# Tuning a minibinder against N-alpha-acetyltransferase 20

The target was N-alpha-acetyltransferase 20 from Protostomia, possibly just one domain of it.

Target sequence: MICSNLTMSHWPEYFQVAESPSGEIMGYIMGKAEGQGENWHGHITALTVSPNYRRLGLAAMLIEFLEKVSEKKQAYFVDLFVRVSNKVAIKMYQQLGYIVYRTVLEYYNGNPDEDAFDMRKALSRDVKKKSVIPLTHPVRPEEID

Starting binder: QFRIRSFKSAREMLEFMLKKAEKHDPKLARQLKKALRKLEKKNSGESVEIIFNFNGDKVRIIV

This is the structural model for those sequences.
């Protein structure tokens, strides 16, 4: 672990929980950094906001924090997977600057299986915005790198 | 006003959530206990699917 004089001795972290004054869980975010070369990116593994605390901008705050952590890690973009049927989440991510990069066929198991959108937002390191040029065809889950 | 708490790992975050759920949501607490046991048994390089309900929403996480 490397610390600098311009920051505290703590590294940015991908795991956050929002807690109400009474100690209730309002929402959380999990993430990670992964990939090699120009595929080095932040990934939103899970994001959930309690129905009781929606419309407070909490989801946007948690996502913004993960984006800032990913910037500090020199990532090129942030991505996530979302069910194609989840129109509310898709619209929320689009309002936050994410685009549909590709469709992942049958990513979610079920009866029936459901496709995912792989949504991306380029970070400042991706100067030419190469990471957010959509693919022209869908992919299978095993093709995801 | 709410508070944001940060953690270094999924395990530490889930442990914190368990402590809060034991107080406010016993059903969630039981599910988080299962998730933590599954994480403890996970082998290096292995992916583990964690499932729990959060306020009526089914949450599925691959760790």
């Amino acid at each position: 672990m490397i610390c600098s004089n311009l920051t505290m001795s703590h590294w940015p972290e991908y795991f956050q929980v929002a807690e109400s004054p009474s100690g209730e869980i309002m929402g959380y975010i999990m993430g990670k950094a992964e990939g090699q070369g120009e595929n080095w990116h932040g990934h939103i593994t899970a994001l959930t906001v309690s129905p009781n605390y929606r419309r407070l901008g909490l989801a946007a705050m948690l996502i913004e924090f993960l984006e800032k952590v990913s910037e500090k890690k020199q990532a090129y973009f942030v991505d996530l997977f979302v069910r194609v049927s989840n129109k509310v989440a898709i619209k929320m991510y689009q309002q936050l600057g994410y685009i549909v990069y590709r469709t992942v066929l049958e990513y979610y198991n079920g009866n029936p299986d459901e496709d995912a959108f792989d949504m991306r937002k380029a970070l400042s390191r991706d100067v030419k915005k190469k990471s957010v040029i959509p693919l022209t065809h869908p992919v299978r889950p095993e093709e995801i790198d | 006003q709410f508070r944001i708490r940060s953690f270094k790992s999924a395990r530490e975050m889930l442990e914190f959530m368990l402590k809060k759920a034991e107080k406010h949501d016993p059903k969630l607490a039981r599910q988080l206990k299962k998730a933590l046991r599954k994480l403890e048994k996970k082998n290096s390089g292995e992916s583990v699917e964690i499932i729990f309900n959060f306020n009526g929403d089914k949450v599925r996480i691959i760790v």

All structures and binding effects described here were computed, not measured.

## Round 1

Three binder residues were swapped: M to Q at position 17, F to W at 52 and N to R at 55. M17 had packed against target V17, I25 and Y28, F52 had grazed Y28, and N55 had hydrogen-bonded to S50 beside P51.

The variant was far less likely to bind, by the model, and had no reliable pose. Putting polar glutamine against a greasy patch may have hurt, though any of the swaps could have contributed.

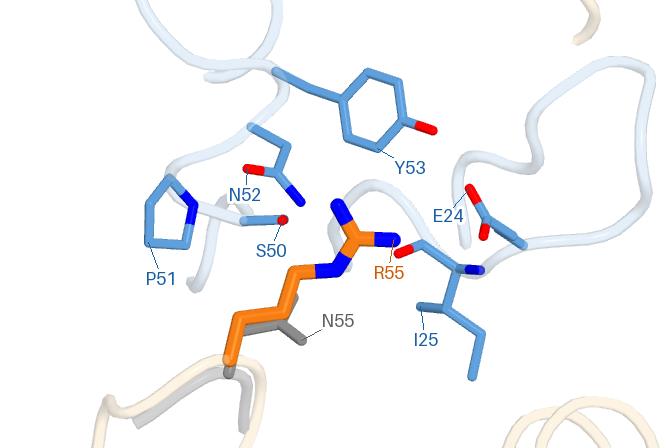
N to R at position 55, overlaid on the earlier pose near target S50 and P51, with the old side chain gray, the new one orange and target residues blue. The close-ups each come from a single predicted structure, whose polar contacts are dashed; the text counts only contacts that most of the models share.

## Round 2

The swaps were R to H at position 5 and K to S at 8. On the binder's first strand, R5 had paired its backbone with target V17 and formed a salt bridge with E19. K8 had rested on target E13.

Computed binding went up, and this became the baseline. H5 kept the backbone pairing and hydrogen-bonded to E19, while S8 only brushed the target. The salt bridge was apparently dispensable, but the contacts did not explain the gain.

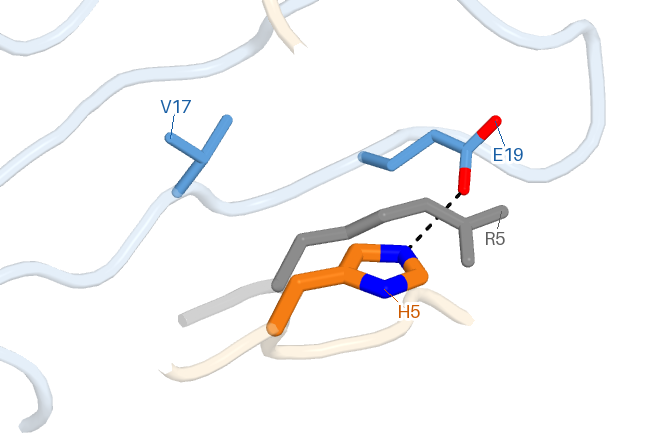
R to H at position 5, with target V17 and E19.

## Round 3

Next came I to S at position 4 and I to T at 62. I4 had packed on target Q16 and A18, whereas I62 had no lasting contact.

The pair was predicted to destabilize the complex and was dropped. S4 reached only Q16, and T62 stayed off the interface. Losing nonpolar bulk at position 4 was a plausible cause, although threonine could also have unsettled the binder's fold.

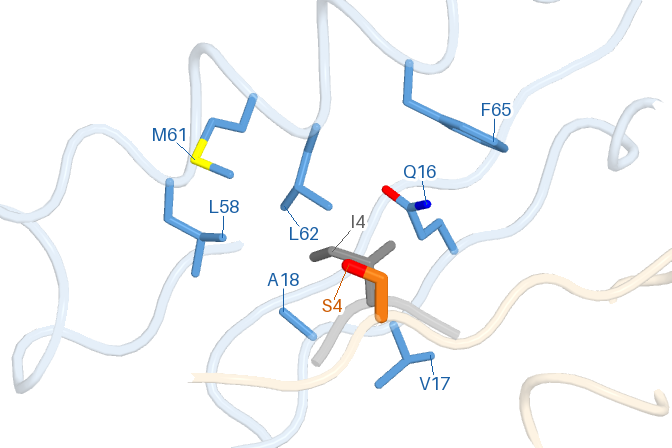
I to S at position 4, with target Q16, A18 and nearby helix residues.

## Round 4

The lone swap was F to L at position 54, on the binder's second strand. F54 had lain against target I25, Y28 and T48.

The model predicted worse binding, so the baseline stood. Leucine kept Y28 and T48 but lost I25, and binder N55 stopped packing on target S50. With these neighbors, the smaller side chain seemed to cover the patch less well.

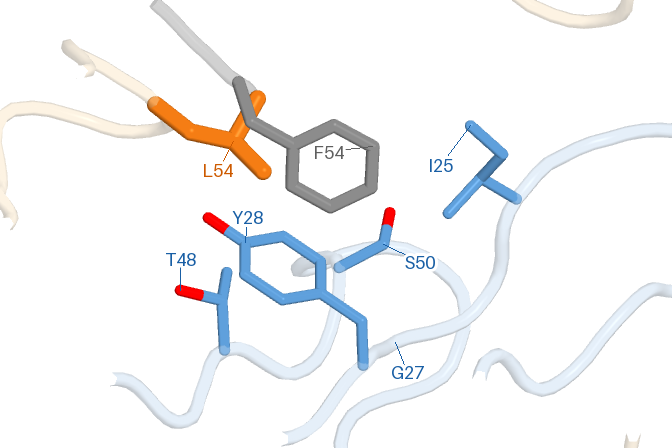
F to L at position 54, with target I25, Y28 and T48.

## Round 5

This round tried A to V at position 10, a helix residue that had touched target F15.

Computed binding was essentially unchanged, and alanine stayed. Valine met the same ring and nothing new, suggesting there was spare room but little reward for filling it.

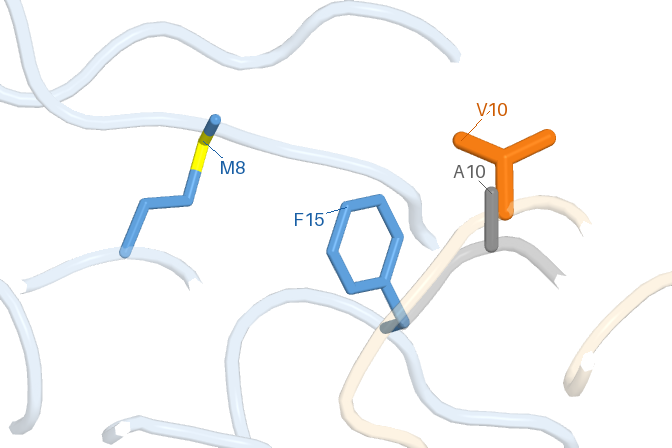
A to V at position 10, with target M8 and F15.

## Round 6

The swaps were S to A at position 8, S to E at 9 and F to S at 52. Both loop serines had skimmed the target around its S9 and F15, and F52 had grazed target Y28 and M30.

Computed binding fell sharply, and the variant was discarded. The model could not place it with confidence, leaving no contacts to interpret. One possibility was that serine removed hydrophobic support from the binder's second strand.

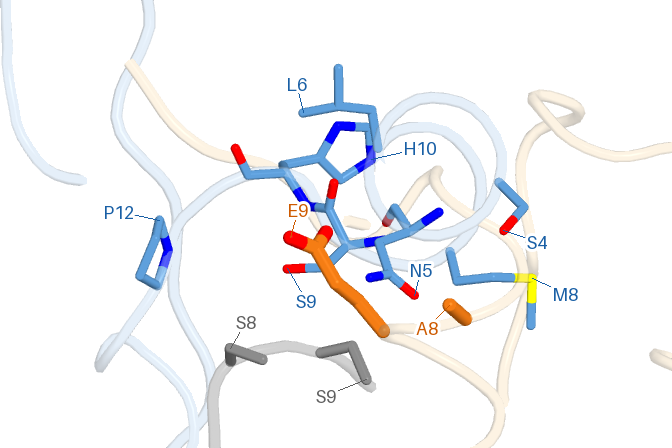
S to A at position 8 and S to E at 9, overlaid on the earlier pose near target M8, S9 and P12.

## Round 7

Four swaps came together: I to M at position 4, S to T at 6, S to T at 9 and N to S at 55. I4 had packed on target Q16 and A18, S6 had hydrogen-bonded to Q16, and binder S9 had barely made contact. N55 had hydrogen-bonded to target S50 and leaned on P51.

The set was predicted to stabilize the complex and became the baseline. M4 kept the old contacts and reached L58 and L62 on a target helix. T6 held its hydrogen bond and added packing on F65. T9 remained peripheral, and S55 kept only P51. Extra nonpolar contact with the helix was a likely reason, though no swap was tested alone.

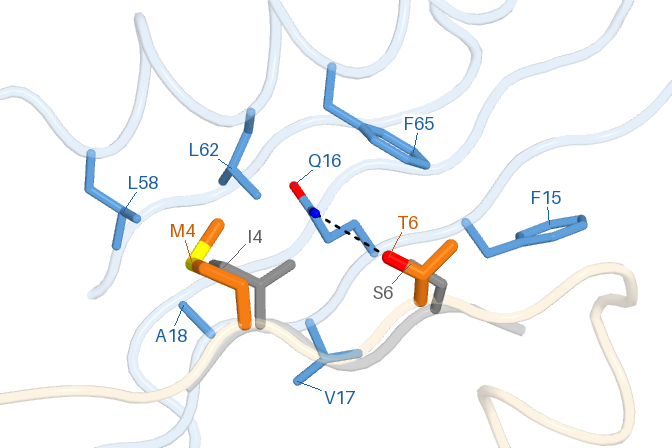
I to M at position 4 and S to T at 6, with target Q16, A18, L58, L62 and F65.

## Round 8

This variant carried Q to E at position 1, F to V at 7 and F to L at 52. Q1 had brushed target P21, F7 had paired its backbone with F15 while packing on F15 and V17, and F52 had packed on Y28 and M30.

It was predicted to bind much worse and was set aside. E1 remained marginal, V7 kept the backbone bond but lost target V17, and L52 only grazed Y28. Shrinking both rings together probably thinned the hydrophobic cover over the target's sheet.

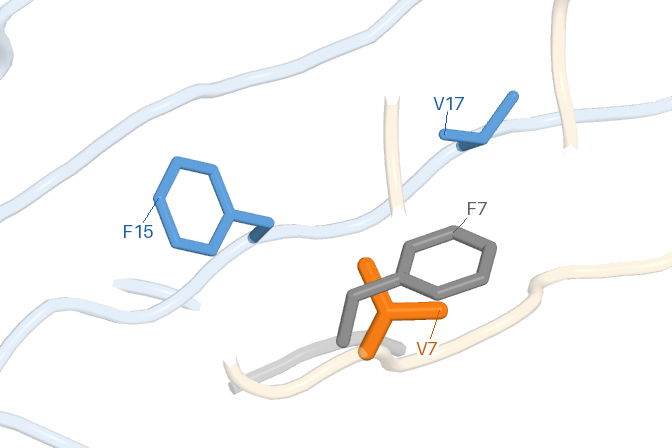
F to V at position 7, with target F15 and V17.

## Round 9

Here the swaps were M to L at position 13 and F to L at 54. M13 had spanned target F15, V17, Y28 and M30, while F54 had covered I25, Y28, T48 and S50.

The model predicted a strongly destabilized complex, so neither was kept. The binder shifted, leaving L13 on F15 alone and L54 on F15 and Y28, and binder F7 lost its backbone bond. Branched leucine may have lacked methionine's reach, but the two effects could not be separated.

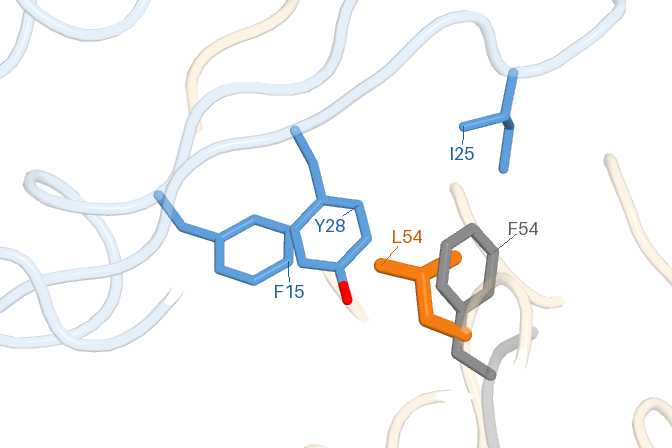
F to L at position 54, with the old binder overlaid on the new pose, near target F15, I25 and Y28.

## Round 10

F to L at position 54 was now tried alone on the round 7 baseline, where the ring had touched target I25, Y28, T48 and S50.

Computed binding dropped steeply, and the baseline held. L54 retained only Y28, and binder F52 lost its packing on that tyrosine. The two positions seemed to depend on each other, and in this setting one swap sufficed for a large predicted loss.

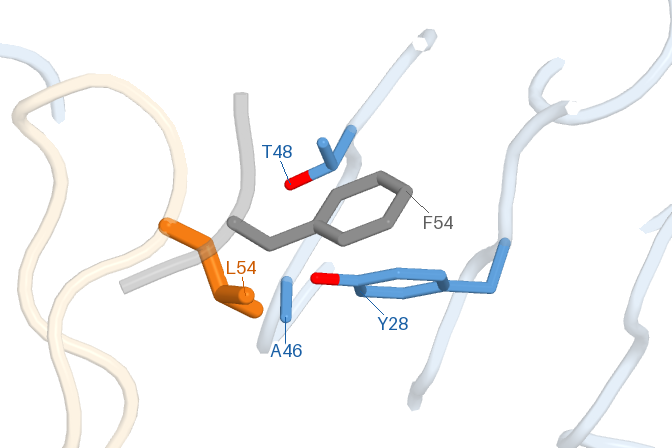
F to L at position 54, with the old binder overlaid on the new pose, near target Y28, A46 and T48.

## Round 11

The swaps were H to R at position 5, A to L at 10 and H to R at 24. H5 had hydrogen-bonded to target E19, and A10 had touched F15. H24 had bonded to the backbone of target S22 and packed on E24.

The variant was about as likely to bind, by the model, and was not adopted. R5 restored the salt bridge, L10 added M30, and R24 kept the S22 bond but lost E24. These positions appeared tolerant, unless gains and losses canceled.

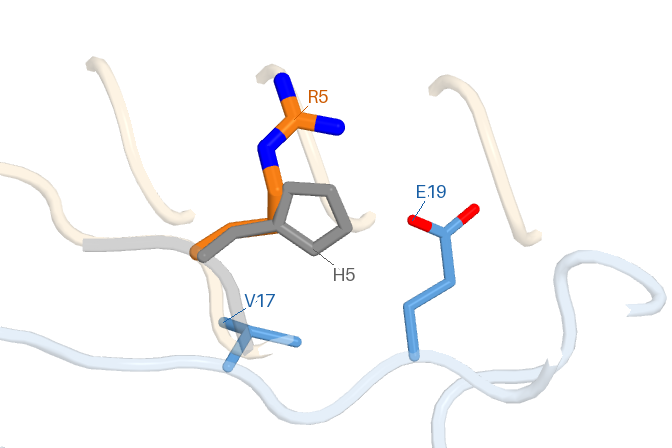
H to R at position 5, with target V17 and E19.

## Round 12

This round combined A to L at position 10, M to V at 17, K to M at 20 and D to E at 57. A10 had touched target F15, and M17 had packed on V17, I25 and Y28. K20 had lain along I25 and salt-bridged E19, while D57 had grazed T48.

Predicted binding was far worse, and the swaps were dropped. In a shifted pose, the new residues at 10, 17 and 57 scarcely met the target, and binder F7 lost its backbone bond. M20 still packed but could form no salt bridge. Since L10 had been tolerated before, the shorter side chain at 17 and the lost charge at 20 were likelier causes.

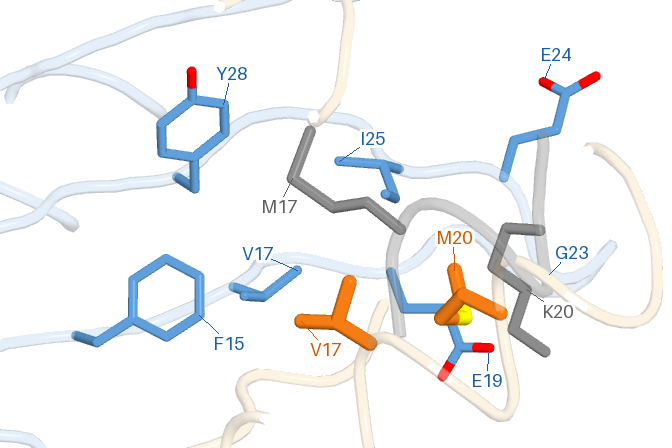
K to M at position 20 and M to V at 17, with target V17, E19, I25 and Y28.

## Round 13

The swaps were F to H at position 2, M to Y at 4 and F to Y at 16. F2 had packed on target M26, L58 and M61, M4 on Q16, A18, L58 and L62, and F16 on V17.

The complex was predicted to be much less stable, leaving the baseline in place. H2 kept only M26, Y4 added M61, and Y16 traded V17 for a hydrogen bond to E19. Making three hydrophobic side chains more polar probably cost more than the new contacts returned.

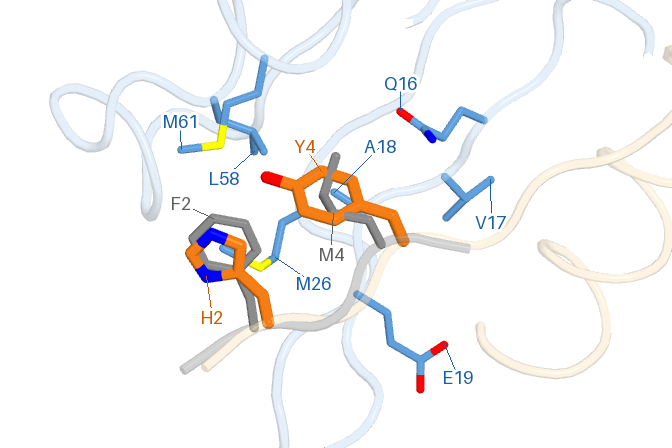
M to Y at position 4 and F to H at 2, with target A18, M26, L58 and M61.

## Round 14

Four residues changed: F to W at position 7, F to D at 16, M to I at 17 and I to V at 61. The first three had all packed on target V17, with F7 also on F15 and M17 on I25 and Y28. I61 had touched target M30 and T45.

By the model, this variant was far less likely to bind, and it was abandoned. No trustworthy pose emerged. Reshaping so much around target V17, and adding a charge there, plausibly spoiled the fit.

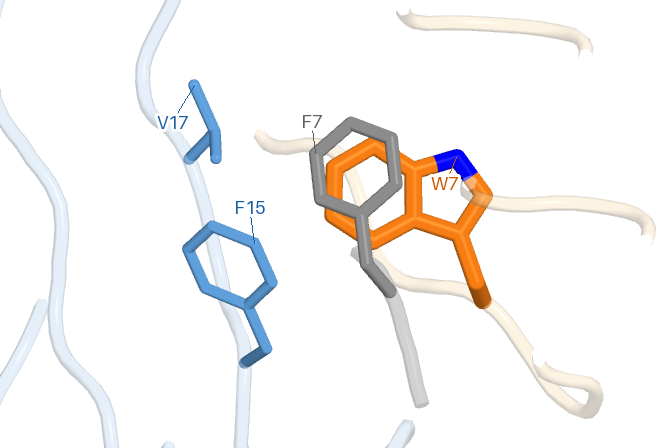
F to W at position 7, with target F15 and V17.

## Round 15

The single swap was V to K at position 59, on the binder's third strand. V59 had only skimmed target Y28, A46 and T48.

The variant was predicted to bind better and became the baseline. K59 itself made light contact, now including L47. Nearby, binder D57 gained packing and a hydrogen bond with target T48, and F54 reached M26. The long, polar-tipped lysine may have helped by settling its neighbors.

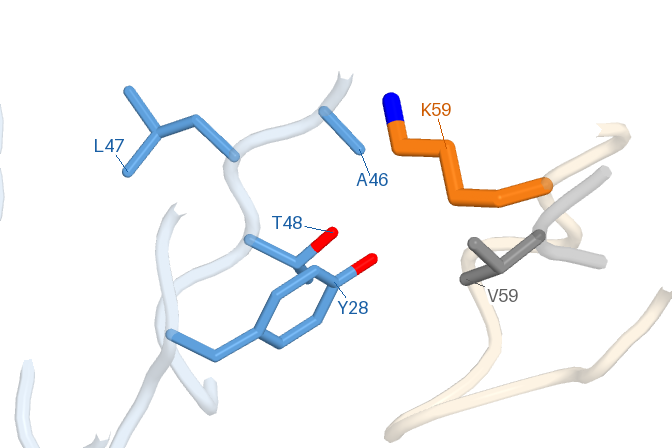
V to K at position 59, with target Y28, A46, L47 and T48.

## Round 16

This round tested L to F at position 28, in the binder's second helix, where leucine had barely reached target I25.

Computed binding went down, so leucine stayed. The ring did pack on I25, but binder F54 lost target G27 and S55 lost S50. The added bulk may have nudged the neighboring strand out of place.

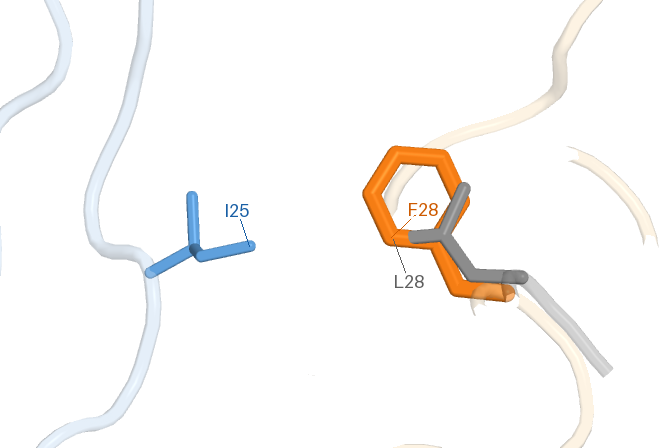
L to F at position 28, with target I25.

## Round 17

The swaps were K to R at position 20, F to L at 52 and F to L at 54. K20 had salt-bridged target E19 and packed on I25. F52 had rested on Y28, and F54 had spread across I25 through Y28, plus T48 and S50.

Together they were predicted to stabilize the complex, giving a new baseline. R20 kept lysine's contacts, L52 only grazed the target, and L54 held I25, Y28, T48 and S50. Binder K59 gained a hydrogen bond to the backbone of target L47 and I61 reached Y28, though D57 lost its bond to T48.

Both leucines had appeared in variants predicted to bind worse, but never together or alongside K59 or R20. Trimming both rings may have let the third strand settle closer, although no single swap could be credited.

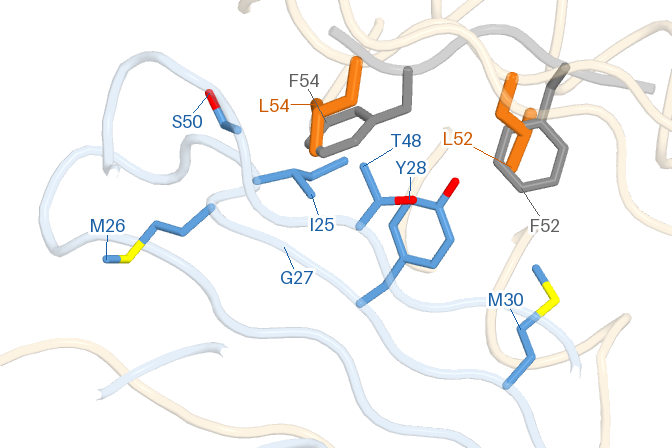
F to L at positions 54 and 52, with target I25, Y28, M30, T48 and S50.

## Round 18

The swaps were Q to E at position 1, F to Q at 7, L to I at 54 and D to G at 57. Q1 had brushed target P21, and F7 had packed on F15 and V17. L54 had covered I25, Y28, T48 and S50, and D57 had touched T48 and P51.

Computed binding plunged, and the baseline remained. With no dependable pose, the cause was uncertain, but losing the ring at 7 and putting flexible glycine in a strand were both plausible.

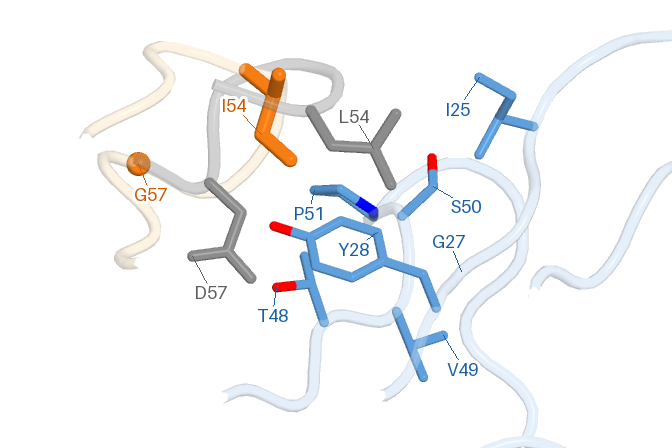
L to I at position 54 and D to G at 57, overlaid on the earlier pose near target I25, Y28, T48 and P51.

## What this target wants

The best design came from round 17 and carried the swaps of rounds 2, 7, 15 and 17. It was predicted to bind far better than the start, with a confidently modeled interface.

Final binder: QFRMHTFSTAREMLEFMLKRAEKHDPKLARQLKKALRKLEKKNSGESVEIILNLSGDKKRIIV

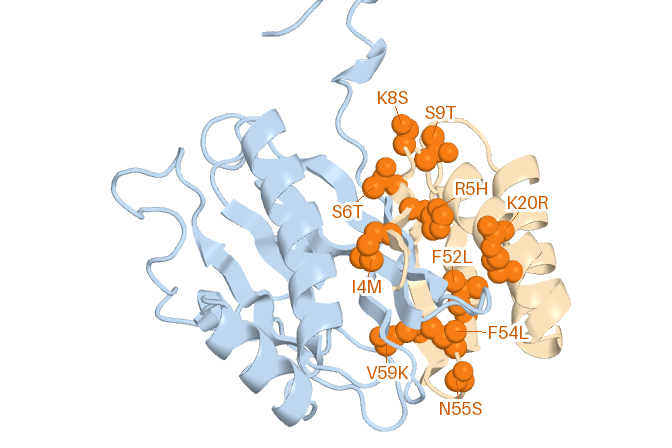
The final complex, with the target pale blue, the binder pale orange and side chains that differ from the start as orange spheres.

The predictions favored a binder strand whose backbone at positions 3, 5 and 7 paired with target E19, V17 and F15. Alongside it, they favored nonpolar side chains facing the target helix: F2 on L58 and M61, M4 on L58 and L62, and the methyl-bearing T6 on F65.

Over the target's sheet, the model preferred phenylalanine at binder positions 7 and 16 and flexible methionine at 13 and 17, all converging on target V17. Every variant that altered one of these was predicted to bind far worse, though always with other swaps present. Position 54 called for a hydrophobic side chain on target I25, Y28 and T48, with leucine favored only in the company of L52, K59 and R20.

At the rim, the predictions favored positive residues at binder positions 3 and 20 beside target E19, and lysine at 59, which ended up hydrogen-bonding to target L47 and T48. Positions 5, 10 and 24 looked forgiving. The model argued against shortening or adding polarity to the central hydrophobic residues, and against extra bulk at binder position 28, where a new contact came at its neighbors' expense.